Q: The target is an anti-sigma regulatory factor, a Ser/Thr protein kinase from Paracoccus. Its binding site is mostly helical, with a hydrophobic patch bordered by charged residues and a loop.

The target sequence is: MSLQQDMRPDLAEVDRIVPAMLATLSDALSEDRLSTVEICLAEALTNAVNHARASQTQSAIHITAQILADSVRIEIIDAGRQSPSDLYTDVTDLGDIDPMDENGRGIPLISQLADEVQFTPAEGRNRLCLSFNRGNGA

The starting minibinder, 82 residues in four helices, is: SELEERRERRRRAYQALKEAMGEAHRGASKEEEREIIRELQRRIEEDPELKAKLEEARREDDPATVMEALADVYRKMGRERQ

Structure prediction before any mutation:
Amino acid sequence: MSLQQDMRPDLAEVDRIVPAMLATLSDALSEDRLSTVEICLAEALTNAVNHARASQTQSAIHITAQILADSVRIEIIDAGRQSPSDLYTDVTDLGDIDPMDENGRGIPLISQLADEVQFTPAEGRNRLCLSFNRGNGA
Amino acid sequence: SELEERRERRRRAYQALKEAMGEAHRGASKEEEREIIRELQRRIEEDPELKAKLEEARREDDPATVMEALADVYRKMGRERQ
């Protein structure tokens, strides 16, 4: 079973998307696992919005979730720079961000909460995959 | 209820982590912010008790403990930067 959502790169969209994803995943995960997913998803989507702002793009952020036998996988693809001749990693440099802002700083939290984290930059896009073991299999 | 108590503990832990992160990063340049994140990760790797605590909290589905432990590390780092 899989779920797909798209969002504008806007922080208000995080408030819409996170509850919608959790409602769909609620039968697959315990309340404590849902809370872990909620935290990770909110941090990851906020980072994707800030990346789009730094890249000055309005392209949609794509989110998928797969409910597997032993885990839930969440994939977030944000739109980075669209210059194919420039296969640069867009970066972790979210400059000009208010130092009290949690954006970009959530990577250590995501890394400590998710069971697997893979980050793959490719051709002006960033793909983040998070895995969460289902509570009955860990 | 127990669910409400756990949710409230998670909220407080998240808020405490945000505050500790903000203090640790206060006044940091972009280069220093990256170094603070690297230093946090190094402290976790080099502290077997902390590493084991975080691993157990993950296994137990206890994000509040993870967030409190990270907050404690950030607070120590913030005090040392000042």
């Amino acid at each position: 079973m899989s779920l797909q959502q798209d969002m504008r790169p806007d922080l208000a969209e995080v408030d819409r998307i996170v509850p919608a994803m959790l409602a769909t995943l609620s039968d697959a995960l315990s309340e404590d696992r849902l809370s872990t997913v909620e935290i990770c998803l909110a941090e990851a989507l906020t980072n994707a919005v800030n990346h789009a702002r730094a890249s000055q793009t309005q392209s949609a952020i794509h989110i998928t979730a797969q409910i597997l036998a032993d885990s839930v996988r969440i994939e977030i693809i944000d739109a980075g720079r669209q210059s194919p001749s420039d296969l640069y990693t867009d970066v972790t440099d979210l400059g000009d961000i208010d130092p009290m802002d949690e954006n970009g700083r959530g990577i250590p939290l995501i890394s400590q909460l998710a069971d697997e984290v893979q980050f793959t930059p490719a051709e002006g896009r960033n793909r983040l995959c998070l895995s969460f073991n289902r509570g009955n299999g860990a | 209820s127990e669910l409400e108590e756990r949710r409230e503990r998670r909220r407080r832990a998240y808020q405490a982590l945000k505050e500790a992160m903000g203090e640790a990063h206060r006044g940091a340049s972009k280069e220093e912010e990256r170094e603070i994140i690297r230093e946090l990760q190094r402290r976790i790797e080099e502290d077997p008790e902390l590493k084991a605590k975080l691993e157990e909290a993950r296994r137990e589905d206890d994000p509040a403990t993870v967030m409190e432990a990270l907050a404690d590390v950030y607070r120590k780092m913030g005090r040392e930067r000042q």

What kind of evidence is there on its mutants?

A: Every structure and binding outcome here is predicted, and none is measured. Each mutant is built on the baseline, the best design so far, and compared with it.

Q: What does Leu70Val do in the binder's fourth helix?

A: It is predicted to bind worse, so Leu70 stays. Leucine rests against target Leu109 and Gln112, whereas valine makes no lasting contact, probably because it is too short.

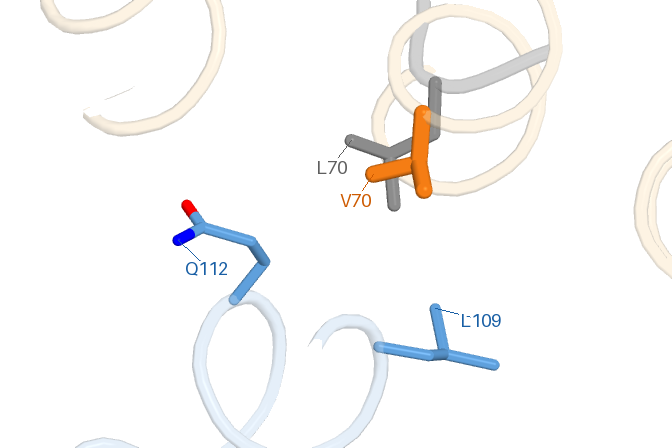
Leu70Val beside target Leu109 and Gln112, with the old side chain gray, the new one orange and target residues blue. These views use one predicted model apiece and draw its polar contacts as dashes; the text goes by what most predictions agree on, which may be fewer bonds.

Q: And Lys30His, in the second helix?

A: Predicted binding is about the same, and the baseline stands. Lysine has no steady partner, and histidine only grazes target Met100, Asp101 and Glu102.

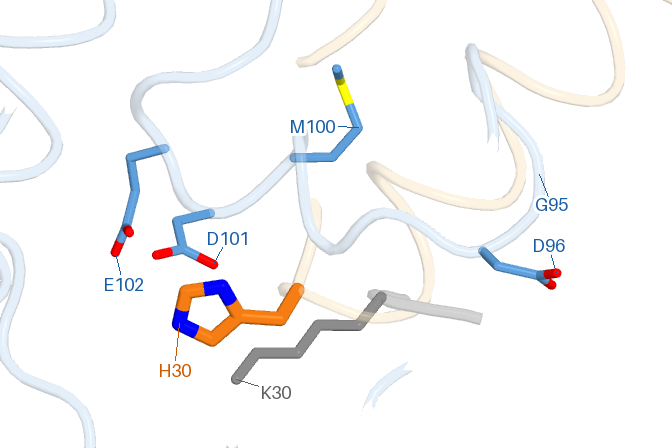
Lys30His near target Met100, Asp101 and Glu102.

Q: How does Arg10Trp/Glu33Gln fare?

A: The pair is predicted to destabilize the complex and is dropped. In the first helix, Arg10 forms a salt bridge with target Asp32 and a hydrogen bond with Ser35; tryptophan lies against Glu38 and Ile39 instead. In the second, Glu33Gln trades a salt bridge with target Arg105 for contact with Asp101. The binder also shifts, and either lost charge pair could matter.

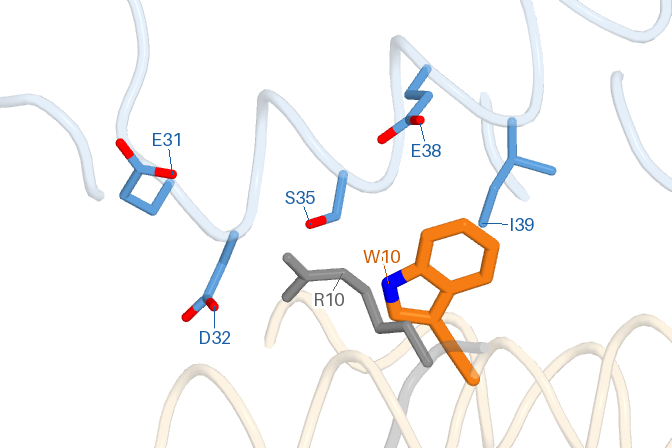
Arg10Trp among target Asp32, Ser35, Glu38 and Ile39.

Q: What about His25Met, in the first helix?

A: This mutant is predicted to bind better and becomes the baseline. Both residues lean on target Arg105, but flexible, nonpolar methionine may fit the arginine's hydrocarbon stem better. Binder Arg34 also gains contact with target Met100.

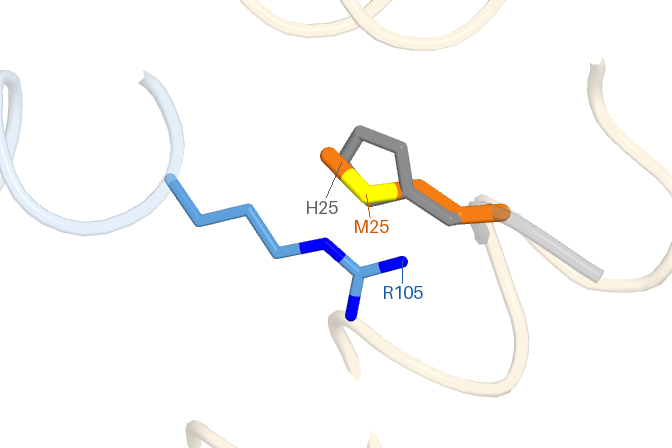
His25Met beside target Arg105, with the old binder laid onto the new pose.

Q: What happens with Lys30Phe/Leu54Tyr?

A: By the model it is far less likely to bind, so neither change is kept. In this baseline Lys30 has a salt bridge to target Glu102, which phenylalanine exchanges for contact with Pro99. Tyr54, in the third helix, meets target Gln112 more fully than leucine, but binder Pro63 loses target Ile39 and Leu113. The two changes' effects cannot be separated.

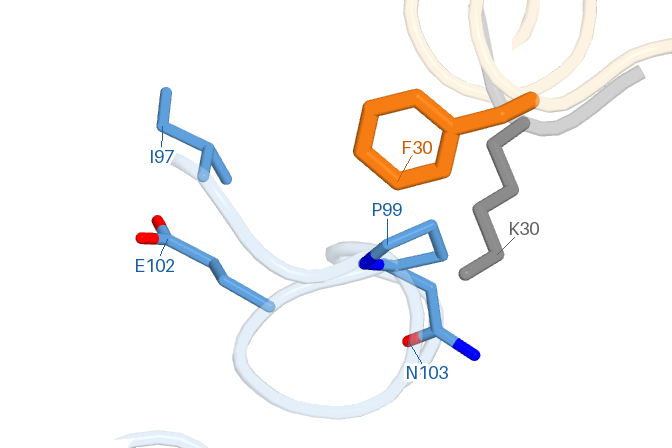
Lys30Phe near target Pro99 and Glu102, with the old binder laid onto the new pose.

Q: And Arg34Lys/Arg38Gly, both in the second helix?

A: The complex is predicted to be about as stable, and both arginines stay. Lys34 gives up the contact with target Met100, apparently at little cost, while position 38 has no steady partner either way.

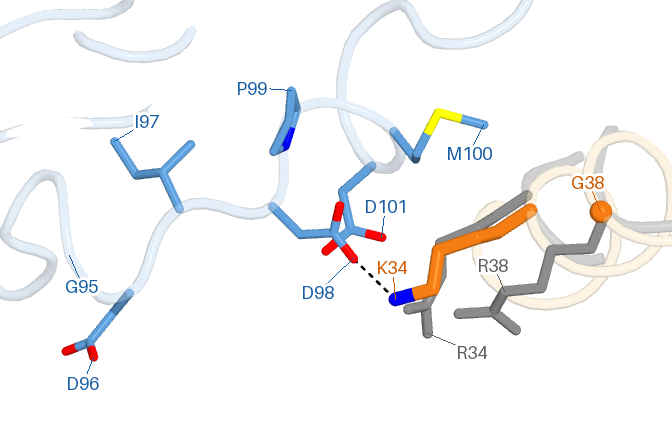
Arg34Lys/Arg38Gly by the target stretch from Gly95 to Asp101.

Q: What does Ile37Arg do in that helix?

A: It is predicted to bind worse and is set aside. Isoleucine nestles among target Met100, Gly104 and Pro108. Arginine keeps the latter two and adds Ile107 and a salt bridge to Asp101, but both it and binder Arg34 lose Met100. This largely nonpolar spot seems poorly suited to a long, charged side chain.

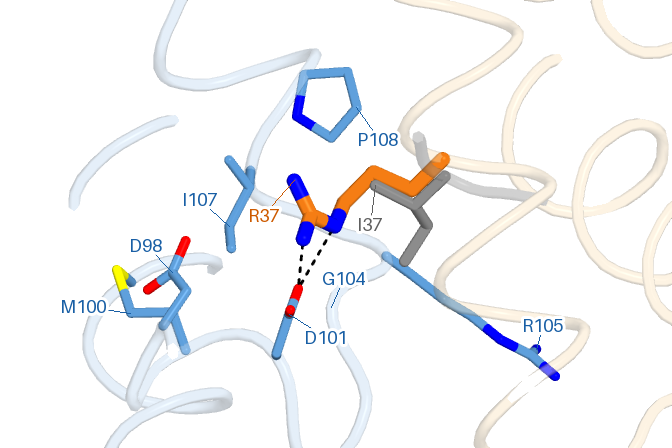
Ile37Arg among target Met100, Asp101, Gly104 and Pro108.

Q: How about Arg7His, in the first helix?

A: Predicted binding hardly moves, so Arg7 remains. Its salt bridge with target Glu31 becomes a hydrogen bond, and binder Arg58 gains a salt bridge to target Asp115, which may compensate.

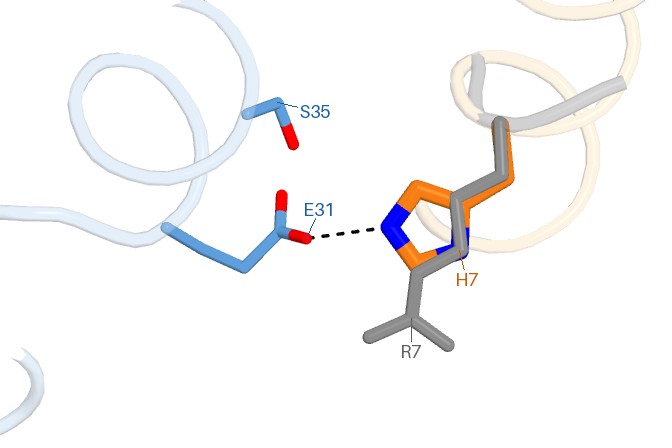
Arg7His beside target Glu31 and Ser35.

Q: And next door, Arg6His?

A: It is about as likely to bind, by the model, and is not adopted. The salt bridge to target Asp32 disappears, suggesting it is dispensable, though binder Arg58 again picks up target Asp115.

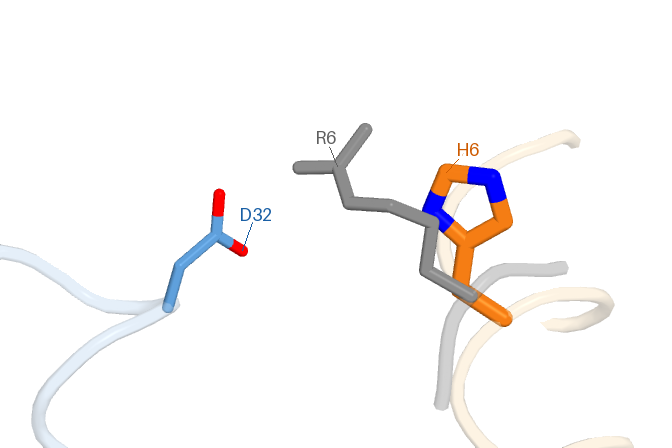
Arg6His near target Asp32.

Q: What comes of Gln41Met/Glu56Arg?

A: Together they are predicted to stabilize the complex, and both enter the baseline. In the second helix, Met41 gives up glutamine's hydrogen bond to the backbone of target Leu87, keeps Pro108 and adds Met100. Position 56, in the third helix, has no steady contact before or after, though nearby Arg58 gains the salt bridge to target Asp115. A better nonpolar fit is plausible, but neither change can be credited alone.

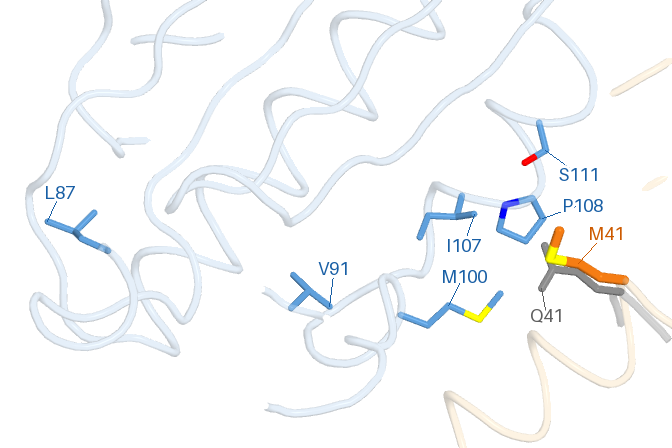
Gln41Met among target Leu87, Met100 and Pro108.

Q: What does Ile37Leu do?

A: It leaves predicted binding essentially level, and Ile37 stays. Both isomers touch target Met100, Gly104, Arg105 and Pro108, so the exact branching seems unimportant.

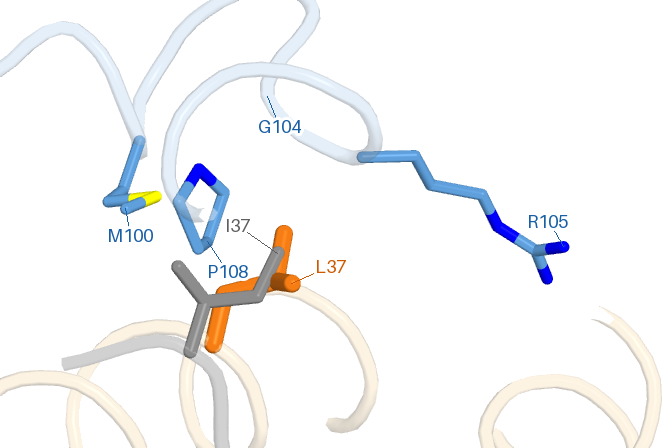
Ile37Leu against target Met100, Gly104, Arg105 and Pro108.

Q: And Glu33Asp/Tyr74Arg?

A: This mutant is predicted to bind far worse and is discarded. In the baseline, Glu33 pairs with target Arg105, and Tyr74, in the fourth helix, brushes target Pro108. The mutant cannot be placed reliably on the target, so there are no new contacts to explain the result or single out either change.

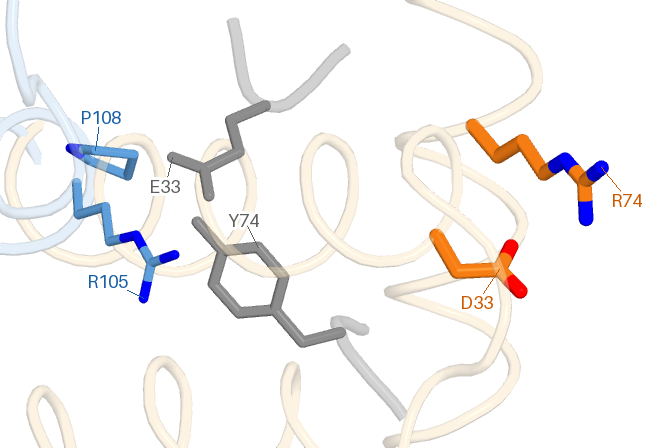
Glu33Asp/Tyr74Arg near target Arg105 and Pro108, with the mutant laid onto the earlier design's pose.

Q: What about Arg10Trp by itself?

A: It is predicted to destabilize the complex greatly, so Arg10 is retained. Here arginine forms salt bridges with target Glu31 and Asp32 and a hydrogen bond with Ser35, while tryptophan offers only contact with Ile39. Binder Arg7 switches from target Glu31 to Glu38, and binder Asp61 ends up near the like-charged target Asp32. This acidic patch appears to need a positive partner.

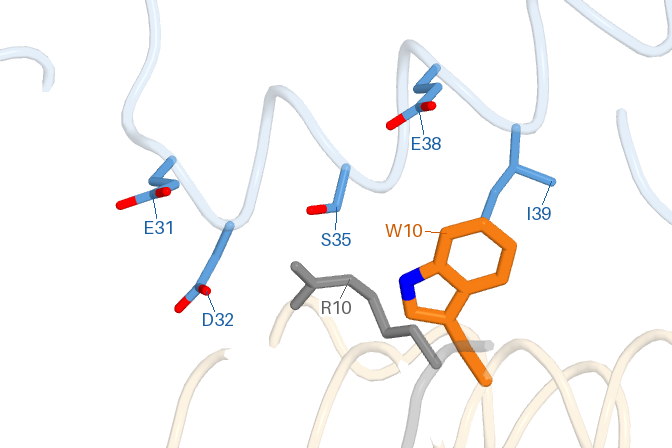
Arg10Trp among target Glu31, Asp32, Ser35 and Ile39.

Q: How does Leu17Tyr fare in the first helix?

A: The model finds little difference in binding, and Leu17 stays. Either residue sits against target Leu109, which suggests room for a ring but no benefit from it.

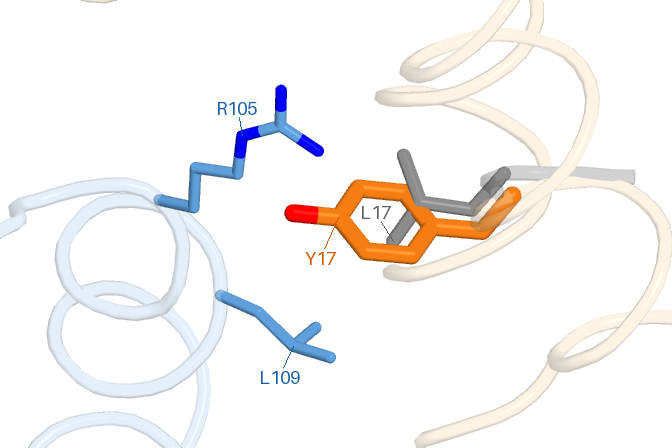
Leu17Tyr beside target Arg105 and Leu109.

Q: And Pro63Val/Met67Phe, in the fourth helix?

A: Binding is much less likely, by the model, and the baseline holds. Val63 keeps target Leu113 but swaps Ile39 for Thr36, while Phe67 meets target Ile39 and Leu109 as methionine does. Binder Tyr14 and Met41 lose their packing with target Glu43 and Met100, respectively. These modest shifts do not readily explain so large a drop.

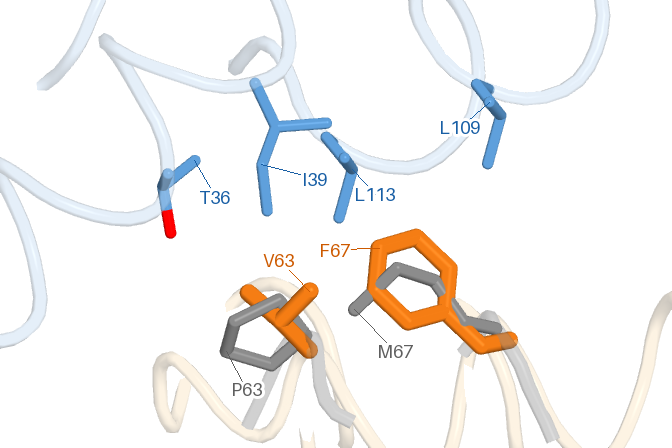
Pro63Val/Met67Phe against target Thr36, Ile39, Leu109 and Leu113.

Q: What happens with Arg10Gln/Leu40Trp?

A: The pair is predicted to bind much worse and is not kept. Gln10 preserves the hydrogen bond to target Ser35 but loses the salt bridges to Glu31 and Asp32. In the second helix, Trp40 touches target Pro108 as leucine does. Lost charge would fit the other mutants at position 10, although the bulk of Trp40 may contribute.

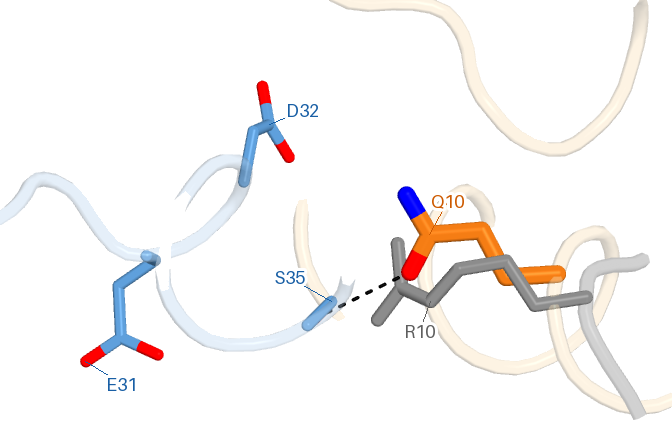
Arg10Gln beside target Glu31, Asp32 and Ser35.

Q: How about Arg34Tyr?

A: It is predicted to destabilize the complex, so Arg34 remains. In this baseline arginine lies along target Met100 and Asp101 and hydrogen-bonds to the latter's backbone. Tyrosine contacts Pro99 and Met100, and binder Met41 loses target Met100. Since lysine is tolerated in an earlier pair without steady contact, the trouble may be the rigid ring more than the lost bond.

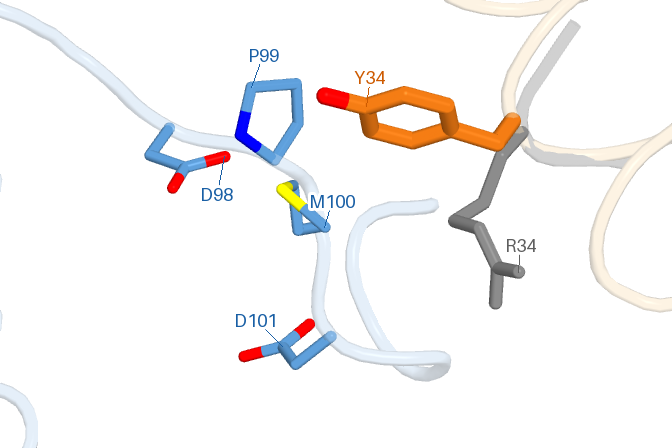
Arg34Tyr by target Pro99, Met100 and Asp101.

Q: What does Asp61Ala do, in the loop before the fourth helix?

A: It makes binding more likely, by the model, and joins the baseline. Alanine still touches target Asp32 and Arg33 but loses the salt bridge to Arg33, which now hydrogen-bonds to the backbone of binder Arg59. Removing a negative charge beside target Asp32 may outweigh the lost pairing.

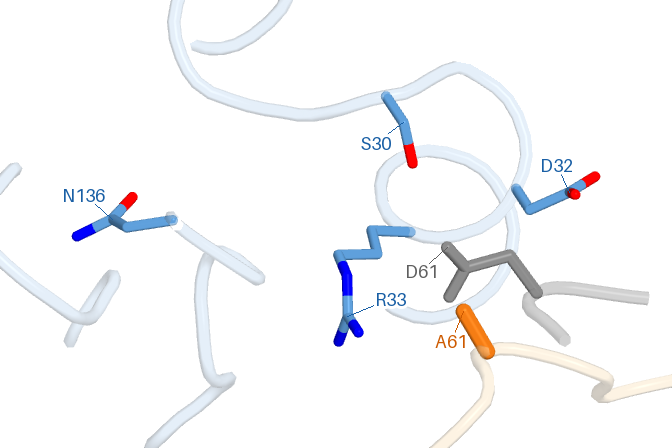
Asp61Ala beside target Asp32 and Arg33.

Q: And Arg58Lys, in the third helix?

A: Predicted stability is much the same, so Arg58 stays. Lysine loses the salt bridge to target Asp115 but hydrogen-bonds to the backbone of Ser111 and Ala114, apparently an even trade.

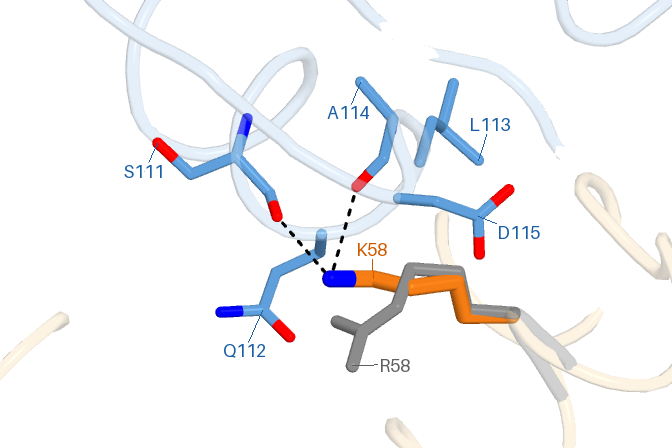
Arg58Lys along the target stretch from Ser111 to Asp115.

Q: Which design comes out best overall?

A: The one carrying His25Met/Gln41Met/Glu56Arg/Asp61Ala. It is predicted to bind far better than the start, with a confidently modelled interface.

Its sequence is: SELEERRERRRRAYQALKEAMGEAMRGASKEEEREIIRELMRRIEEDPELKAKLERARREADPATVMEALADVYRKMGRERQ

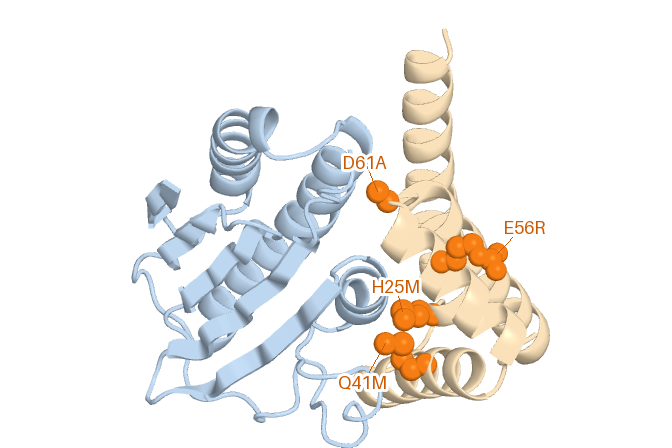
The whole final complex, with the target pale blue, the binder pale orange and side chains that differ from the start as orange spheres.

Q: So what does this target want from a binder?

A: At the acidic patch of target Glu31 and Asp32, the predictions favor arginine at binder position 10, while positions 6 and 7 each tolerate histidine. Nearby, at binder position 61, they prefer small, neutral alanine to aspartate, even at the cost of a salt bridge.

Around target Pro108 and Leu109 they favor nonpolar binder residues with enough reach: isoleucine or leucine at 37, leucine at 70, and leucine or tyrosine at 17. Binder Leu40 and Met41 also cover this surface, though Met41 is favored only as part of a pair with Arg56. Target Arg105 is best met by binder Met25, with Glu33 supplying the opposite charge. Binder Pro63 and Met67 cover target Ile39, and either arginine or lysine serves at binder position 58.

The predictions argue against tryptophan at binder position 10, arginine at 37, tyrosine at 34 and valine at 70. Evidence from paired changes also advises caution in altering Glu33, Pro63 or Met67, putting arginine at 74, or adding large aromatic side chains at 30, 40 or 54.